Design review of an antibody Fv against a DUF4332 domain-containing protein

The target is a DUF4332 domain-containing protein from a candidate division KSB1 bacterium.

Target sequence: MIMSKEPYHELINLGLGKRYAELLKATGVASVPELAERHPENLHLCLVVTNEEKKLVRKLPTLSKVAAWVEQARNSLTA

Starting Fv, with heavy (HC) and light (LC) chains each numbered sequentially: VH: EVKLLESGPGLVAPSESLSITCTISGFSITSNYVSWIRQPPGKGLEWLGVILDNGFTAFNSLFKSRLSITRDNSKSQVFLEMDSLQTDDTAMYYCAKENLLKGESYWGQGTSVTVSS VL: EIVMTQSPKFMSTSIGDRVNITCKATQNVEDELTWYQQKPGQSPQALIFLATSRATGVPARFTGSGSGTDFTLTINNVKSEDLADYFCLQTFGIQRTFGSGTKLEIK

Here is the predicted structure of the unmutated complex.
């Protein structure tokens, strides 16, 4: 099966909002499983670097917020 | 066991380029970021840049026009390149693997680079 | 760029004393502040992460406090092995920046 989904809808359903979901997608994180496997410090740096280039959000997420997103994604896969 | 080892040229003439290799064991550079830091003799620490687990890089803005960071995943090596060296680029150069949410910090022993005519 | 102003630059103290070293950030960095110790001839080692948490193996006489813009490393009951340079590092912004350092000497 090769049909694409709109995977950032999964991220929006976690409560991240469309702009942060777009920023995550731009870093290569487009689904809950992909988010759950990330190390928060690595992902935070990826988001910062990506937003410097693409200007997708006005306010960058904090490291603590990114760590919370990763934990939320991990919890949703085990629930 | 996490290990990082820097290897560089030692002595570089002014206006020439620097290439330093960080050889890594005990962790995956495709799952962890690696930072470069330098320390001029008798002075403080300067963050130079980072290569992320996905291969993206970011650089200290004071140096970014002269810096390049690349890697070879199959050899577990990260490379720092710096162009147009001057005498004030003389420093100990370090690579480091850190996870500062967990208080994990591993630095290489450093490699000394002297820029002299 | 977030500038970290560290003070004092030099401190001479006696064994058993209590020492405070401060870092002040030009912008709110929340708790994204790490303290490092660098003994003579060695690479830096993390002491405190997330402003207040001790790294594994760090003696309890080292404590970190503060958040936002004002941070303090406290060394209680200074020992001879605490002779070192101390640095803070902020990791909030794209540009990671170290404080200028504090040299701690024993009288």
């Amino acid at each position: 099966m090769i049909m694409s989904k709109e995977p950032y809808h999964e991220l929006i359903n976690l409560g991240l909002g469309k702009r942060y979901a777009e920023l995550l997608k731009a870093t290569g994180v487009a689904s809950v499983p992909e988010l759950a496997e990330r190390h928060p410090e690595n992902l935070h740096l990826c988001l910062v670097v990506t937003n410097e280039e693409k200007k997708l959000v006005r306010k960058l997420p904090t490291l603590s917020k990114v760590a919370a997103w990763v934990e939320q994604a991990r919890n949703s896969l085990t629930a | 066991e996490v290990k990082l080892l820097e290897s560089g040229p030692g002595l570089v003439a002014p206006s020439e380029s620097l290439s330093i290799t960080c050889t890594i064991s005990g962790f995956s550079i495709t799952s962890n970021y690696v930072s470069w830091i330098r320390q001029p003799p008798g002075k403080g620490l300067e963050w130079l840049g980072v290569i992320l687990d996905n291969g993206f890089t970011a650089f200290n803005s004071l140096f970014k026009s002269r810096l390049s960071i690349t890697r070879d995943n199959s050899k577990s090596q990260v490379f720092l390149e710096m162009d147009s060296l001057q005498t004030d680029d003389t420093a100990m150069y370090y690579c480091a693997k850190e996870n500062l949410l967990k208080g994990e910090s591993y630095w290489g022993q450093g490699t000394s680079v002297t820029v002299s005519s | 760029e977030i500038v970290m102003t560290q003070s004092p630059k030099f401190m001479s103290t006696s064994i058993g004393d209590r020492v405070n070293i401060t870092c002040k950030a030009t912008q709110n960095v929340e708790d994204e502040l790490t303290w490092y110790q660098q003994k003579p001839g060695q690479s830096p080692q993390a002491l405190i992460f997330l402003a207040t948490s001790r790294a594994t193996g760090v003696p309890a006489r080292f404590t970190g406090s503060g958040s936002g813009t004002d941070f303090t490393l406290t060394i209680n009951n200074v020992k001879s092995e605490d002779l070192a340079d101390y640095f803070c590092l902020q990791t909030f912004g794209i540009q990671r920046t170290f404080g200028s350092g504090t040299k701690l000497e024993i009288k």

However plausible they look, all structures and binding effects described here are computed predictions, not measurements.

Trial 1 changes HC Leu100 to Phe and LC Glu32 to Ser, and the modelled interface holds level. Phe keeps the leucine's contact and backbone hydrogen bond with target Glu41. Ser gives up the glutamate's contact with target Leu63 and its hydrogen bond to that residue's backbone, a loss that is either cheap or offset by Phe. The starting design remains the template, the best design so far.

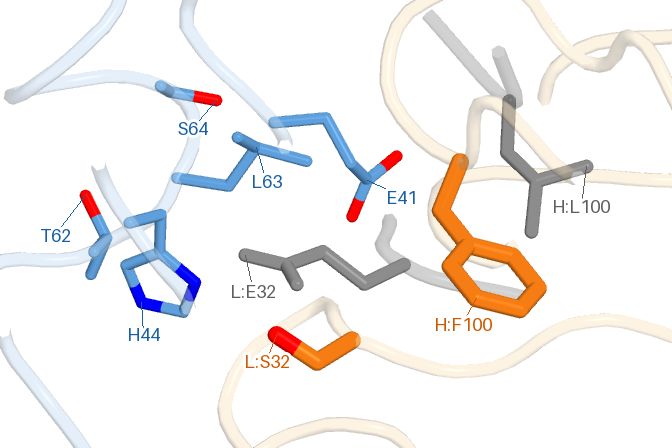
HC Leu100 to Phe and LC Glu32 to Ser near target Glu41 and Leu63, with old side chains gray, new ones orange and target residues blue. Here and below, any dashes link polar atoms that lie close in one sampled model; only those that persist from model to model count as bonds in the text.

Trial 2 changes LC Glu32 to Asp alone, and the modelled interface deteriorates. Glu reaches the backbone of target Leu63, whereas the Asp variant cannot be placed reliably. Since Ser is tolerated in trial 1, the trouble may be a charge held on too short a side chain.

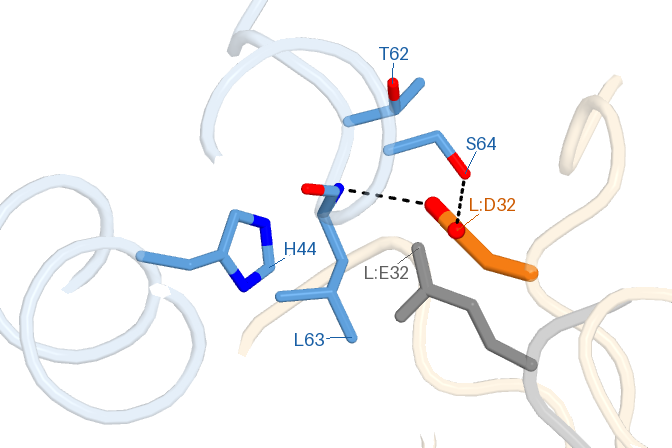
LC Glu32 to Asp beside target Thr62, Leu63 and Ser64.

In trial 3, LC Asp31 to Gln and LC Ile94 to Gly leave the modelled interface about as good as before. Gln loses a faint contact with target Ser64, and Gly only grazes target Val48, where Ile rests against both Val48 and Glu52. LC Glu32 gains hydrogen bonds to target Ser64 while HC Ser31 and HC Asp53 lose theirs to target Asn42, so gains and losses may cancel. Neither change is kept.

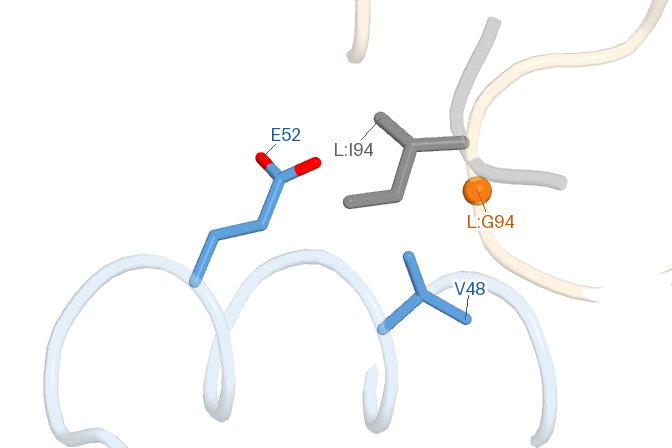
LC Ile94 to Gly beside target Val48 and Glu52.

Trial 4 pairs HC Tyr33 to Val with HC Asn99 to Arg, and the modelled interface neither gains nor loses. Val still touches target Asn42 and Leu45 but lacks the tyrosine's hydrogen bonds to Glu41 and Asn42. Arg turns a marginal contact with target Glu41 into a salt bridge, which may compensate. The template stays.

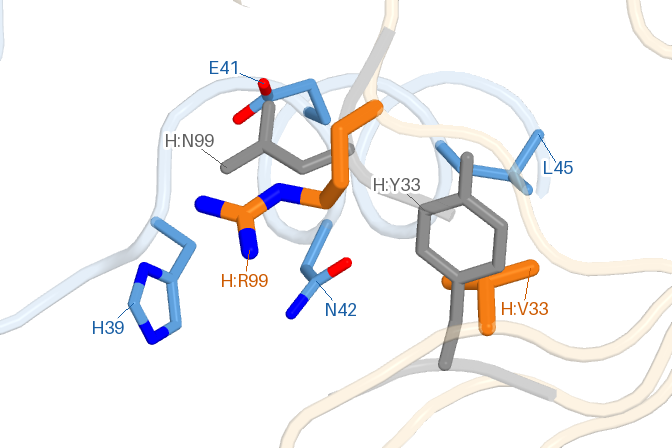
HC Tyr33 to Val and HC Asn99 to Arg near target Glu41, Asn42 and Leu45.

With HC Leu101 to Phe and LC Glu30 to Ser in trial 5, the modelled interface deteriorates. In the template, the leucine nestles among target Pro40, Glu41, Leu63 and Ala67, and the glutamate lies against target Thr62. The variant has no dependable placement. A rigid ring may fit the leucine's site poorly, though either change could be responsible.

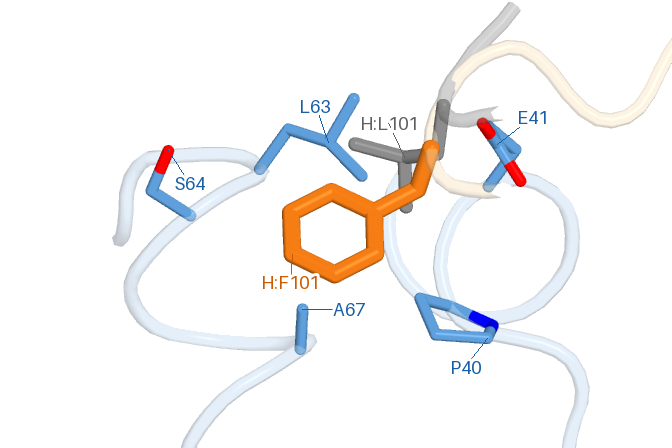
HC Leu101 to Phe among target Pro40, Glu41, Leu63 and Ala67.

Trial 6 changes HC Leu52 to Arg and LC Asp31 to Gly, and the modelled interface deteriorates sharply. The leucine covers target Leu45 and Cys46, while the aspartate only brushes target Ser64. The new contacts are uncertain, but putting a charge on that nonpolar patch seems the likelier cost.

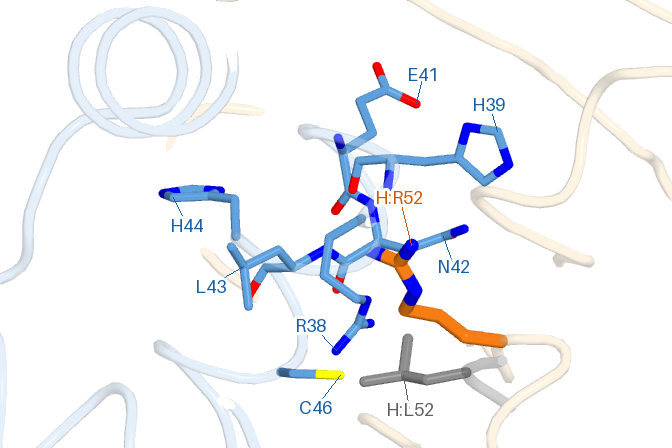
HC Leu52 to Arg, overlaid on the template's pose, near target Arg38, Asn42 and Cys46.

Trial 7 changes HC Ser31 to Glu and LC Arg96 to Gln. The modelled interface improves greatly, and this becomes the template. Glu keeps the backbone hydrogen bond to target Asn42, and Gln drops the arginine's contact with target Leu45. HC Leu52 now reaches target Val49, and HC Asn99 hydrogen-bonds to target Glu41, while HC Tyr33 and HC Leu100 lose their hydrogen bonds to the target. Removing a charge from beside Leu45 may help, but neither change is tested alone.

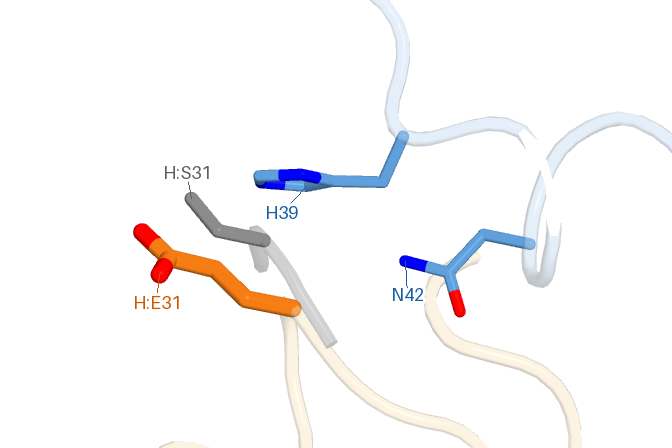
HC Ser31 to Glu beside target His39 and Asn42.

In trial 8, HC Leu100 to Tyr and LC Asp31 to Pro make the modelled interface deteriorate severely. In the new template, the leucine skims target Leu63 and the aspartate hydrogen-bonds to target Ser64. The variant's position is unresolved. Proline's side chain cannot make that bond and may distort the loop, although the bulkier Tyr could also contribute.

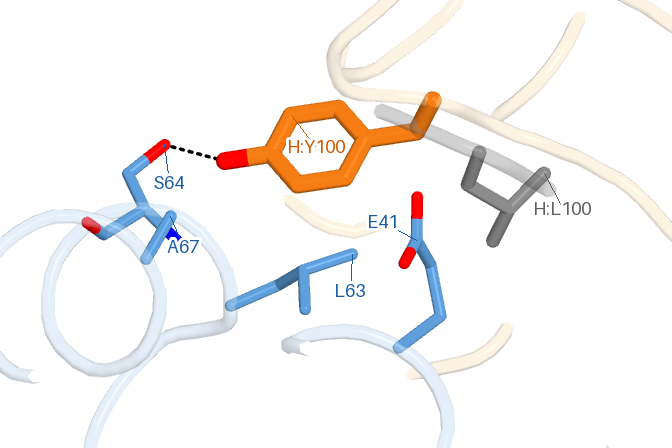
HC Leu100 to Tyr near target Glu41, Leu63, Ser64 and Ala67.

Trial 9 changes HC Phe56 to Arg, and the modelled interface improves. Phe has no lasting contact, whereas Arg lies along target Val49, hydrogen-bonds to Thr50 and forms a salt bridge with Glu53. Its long aliphatic stem and charged tip appear to match a helix face that runs from nonpolar to acidic. The change joins the template.

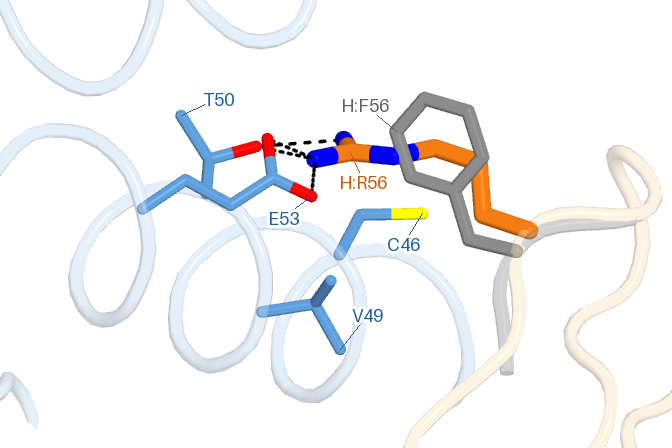
HC Phe56 to Arg beside target Val49, Thr50 and Glu53.

With HC Ala58 to Leu and LC Ile94 to Ala in trial 10, the modelled interface improves, and both are carried forward. Leu settles against target Val49, which the old alanine hardly reaches. LC residue 94 leaves target Val48 and Val49 for Glu52, and LC Phe92 gains contact with target Thr62. The larger and smaller side chains may complement each other around Val49, but their shares cannot be separated.

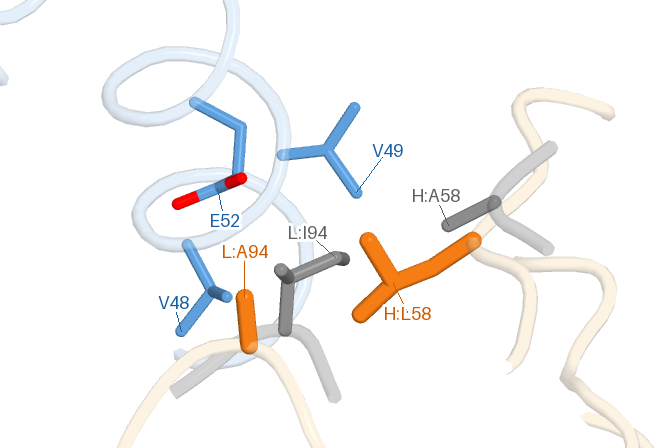
HC Ala58 to Leu and LC Ile94 to Ala around target Val48, Val49 and Glu52.

Trial 11 changes LC Leu50 to Lys, and the modelled interface is essentially unchanged. Both side chains only graze target Ser64, so the added charge seems to find no partner. The template keeps Leu.

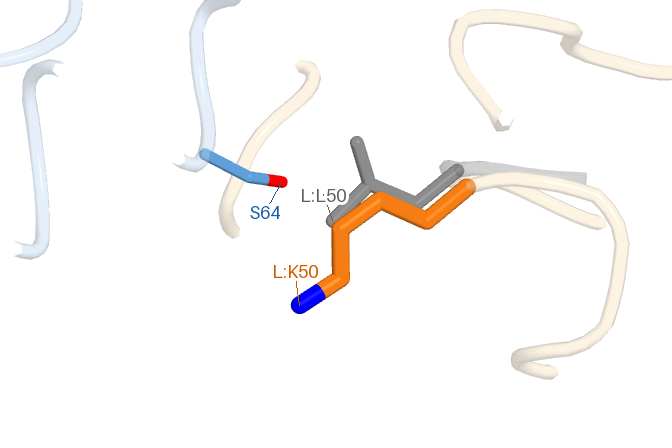
LC Leu50 to Lys beside target Ser64.

Trial 12 combines HC Tyr33 to Leu with LC Phe92 to Pro, and the modelled interface deteriorates badly. Leu still meets target Glu41 and Leu45, but Pro loses the ring's contact with target Thr62. HC Asn99 also loses its hydrogen bond to Glu41. A new backbone bond from HC Leu100 to Glu41 and a contact from HC Val50 to Leu45 apparently do not make up the difference.

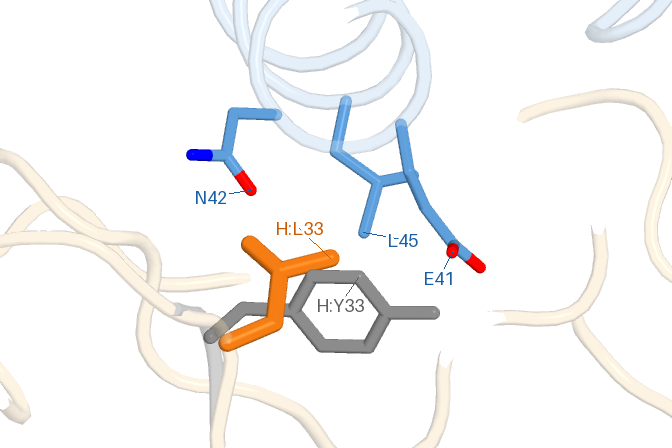
HC Tyr33 to Leu near target Glu41, Asn42 and Leu45.

In trial 13, HC Leu52 to Glu and LC Glu32 to Leu cause a steep deterioration of the modelled interface. No trustworthy arrangement emerges, but the old contacts suggest two costs. Glu brings charge to the patch formed by target Leu45, Cys46 and Val49, and a leucine side chain cannot hydrogen-bond to the backbone of target Leu63.

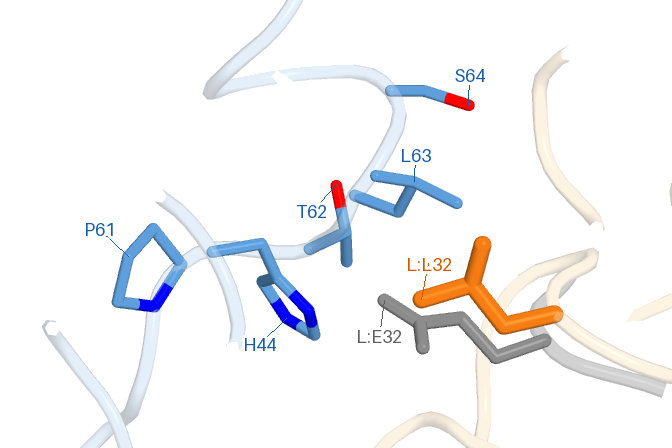
LC Glu32 to Leu, overlaid on the template's pose, near target Thr62, Leu63 and Ser64.

Trial 14 changes HC Asp53 to Met and HC Asn54 to Trp, and the modelled interface deteriorates greatly. The aspartate sits against target Asn42 and hydrogen-bonds to it, while the asparagine just reaches target Cys46. The variant cannot be positioned with confidence, so a lost polar contact and crowding by Trp remain only possible causes.

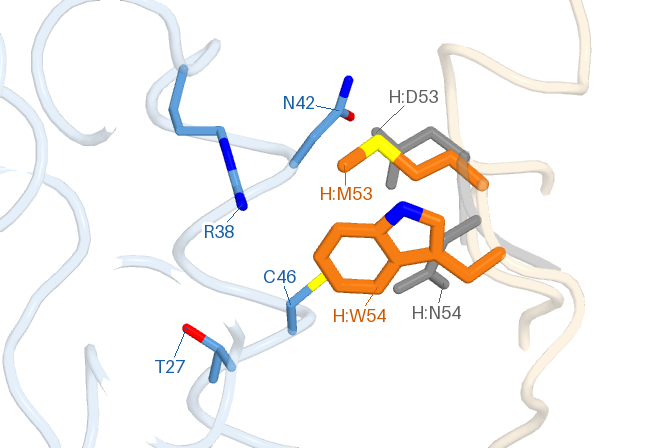
HC Asp53 to Met and HC Asn54 to Trp near target Arg38, Asn42 and Cys46.

With HC Tyr33 to Phe and LC Leu50 to Asp in trial 15, the modelled interface deteriorates sharply. Phe preserves the contacts with target Glu41 and Leu45, and the new Asp hydrogen-bonds to target Ser64 as LC Asp31 lets go. HC Asn99 loses its hold on Glu41, though HC Leu101 gains one. These exchanges do not readily explain so large a drop, but the Asn99 loss echoes trial 12.

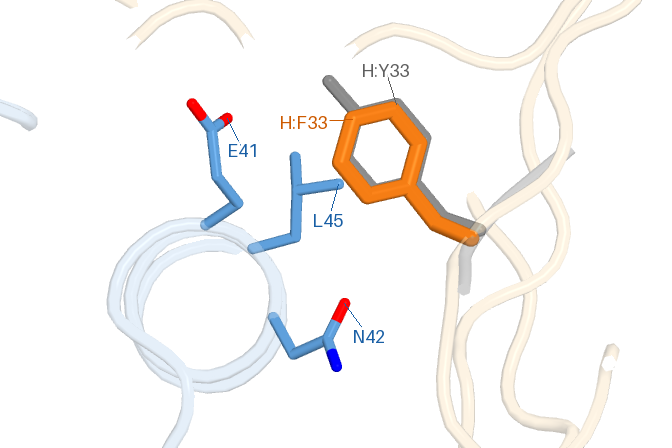
HC Tyr33 to Phe near target Glu41, Asn42 and Leu45.

Trial 16 changes HC Leu52 to Gln and HC Asp53 to Ser, and the modelled interface deteriorates severely. The new contacts cannot be assigned reliably. Polar Gln probably covers target Leu45, Cys46 and Val49 less well than Leu, and Ser may be too short to reach target Asn42.

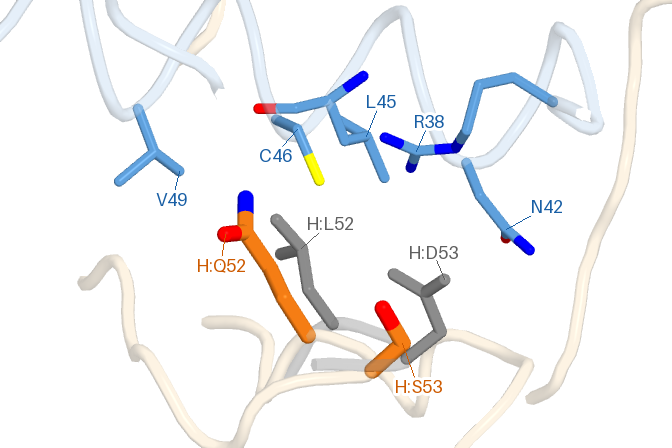
HC Leu52 to Gln and HC Asp53 to Ser, overlaid on the template's pose, near target Asn42, Leu45, Cys46 and Val49.

The best design is the template from trial 10, carrying HC Ser31 to Glu, Phe56 to Arg and Ala58 to Leu, with LC Ile94 to Ala and Arg96 to Gln. Its interface is modelled with confidence and is greatly improved over the start.

Final sequence: VH: EVKLLESGPGLVAPSESLSITCTISGFSITENYVSWIRQPPGKGLEWLGVILDNGRTLFNSLFKSRLSITRDNSKSQVFLEMDSLQTDDTAMYYCAKENLLKGESYWGQGTSVTVSS VL: EIVMTQSPKFMSTSIGDRVNITCKATQNVEDELTWYQQKPGQSPQALIFLATSRATGVPARFTGSGSGTDFTLTINNVKSEDLADYFCLQTFGAQQTFGSGTKLEIK

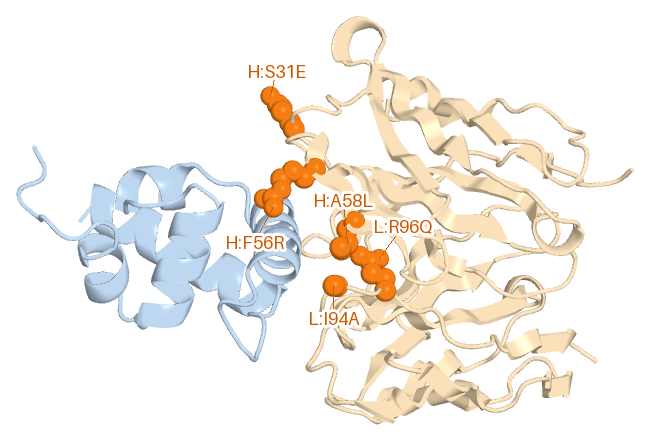
The whole final complex, with the target pale blue, the binder pale orange and side chains that differ from the start as orange spheres.

The predictions favor nonpolar cover for target Leu45, Cys46 and Val49, supplied by HC Tyr33, Leu52 and Leu58, with small Ala94 and neutral Gln96 on the LC. HC Arg56, the only improvement isolated to one change, extends that contact to target Thr50 and Glu53. HC Leu101 fills the site between target Pro40, Leu63 and Ala67, and LC Phe92 rests on target Thr62.

Around these, the predictions favor polar partners: HC Asn99 for target Glu41, HC Asp53 and the HC Glu31 backbone for target Asn42, and LC Glu30, Asp31 and Glu32 for target Lys59, Ser64 and the Leu63 backbone, respectively. They disfavor Asp at LC 32. On the weaker evidence of paired changes, they also argue against polar or charged residues at HC 52, large nonpolar ones at HC 53 and 54, Phe at HC 101, proline at LC 31 or 92, and replacing HC Tyr33 without securing the bond from HC 99 to target Glu41.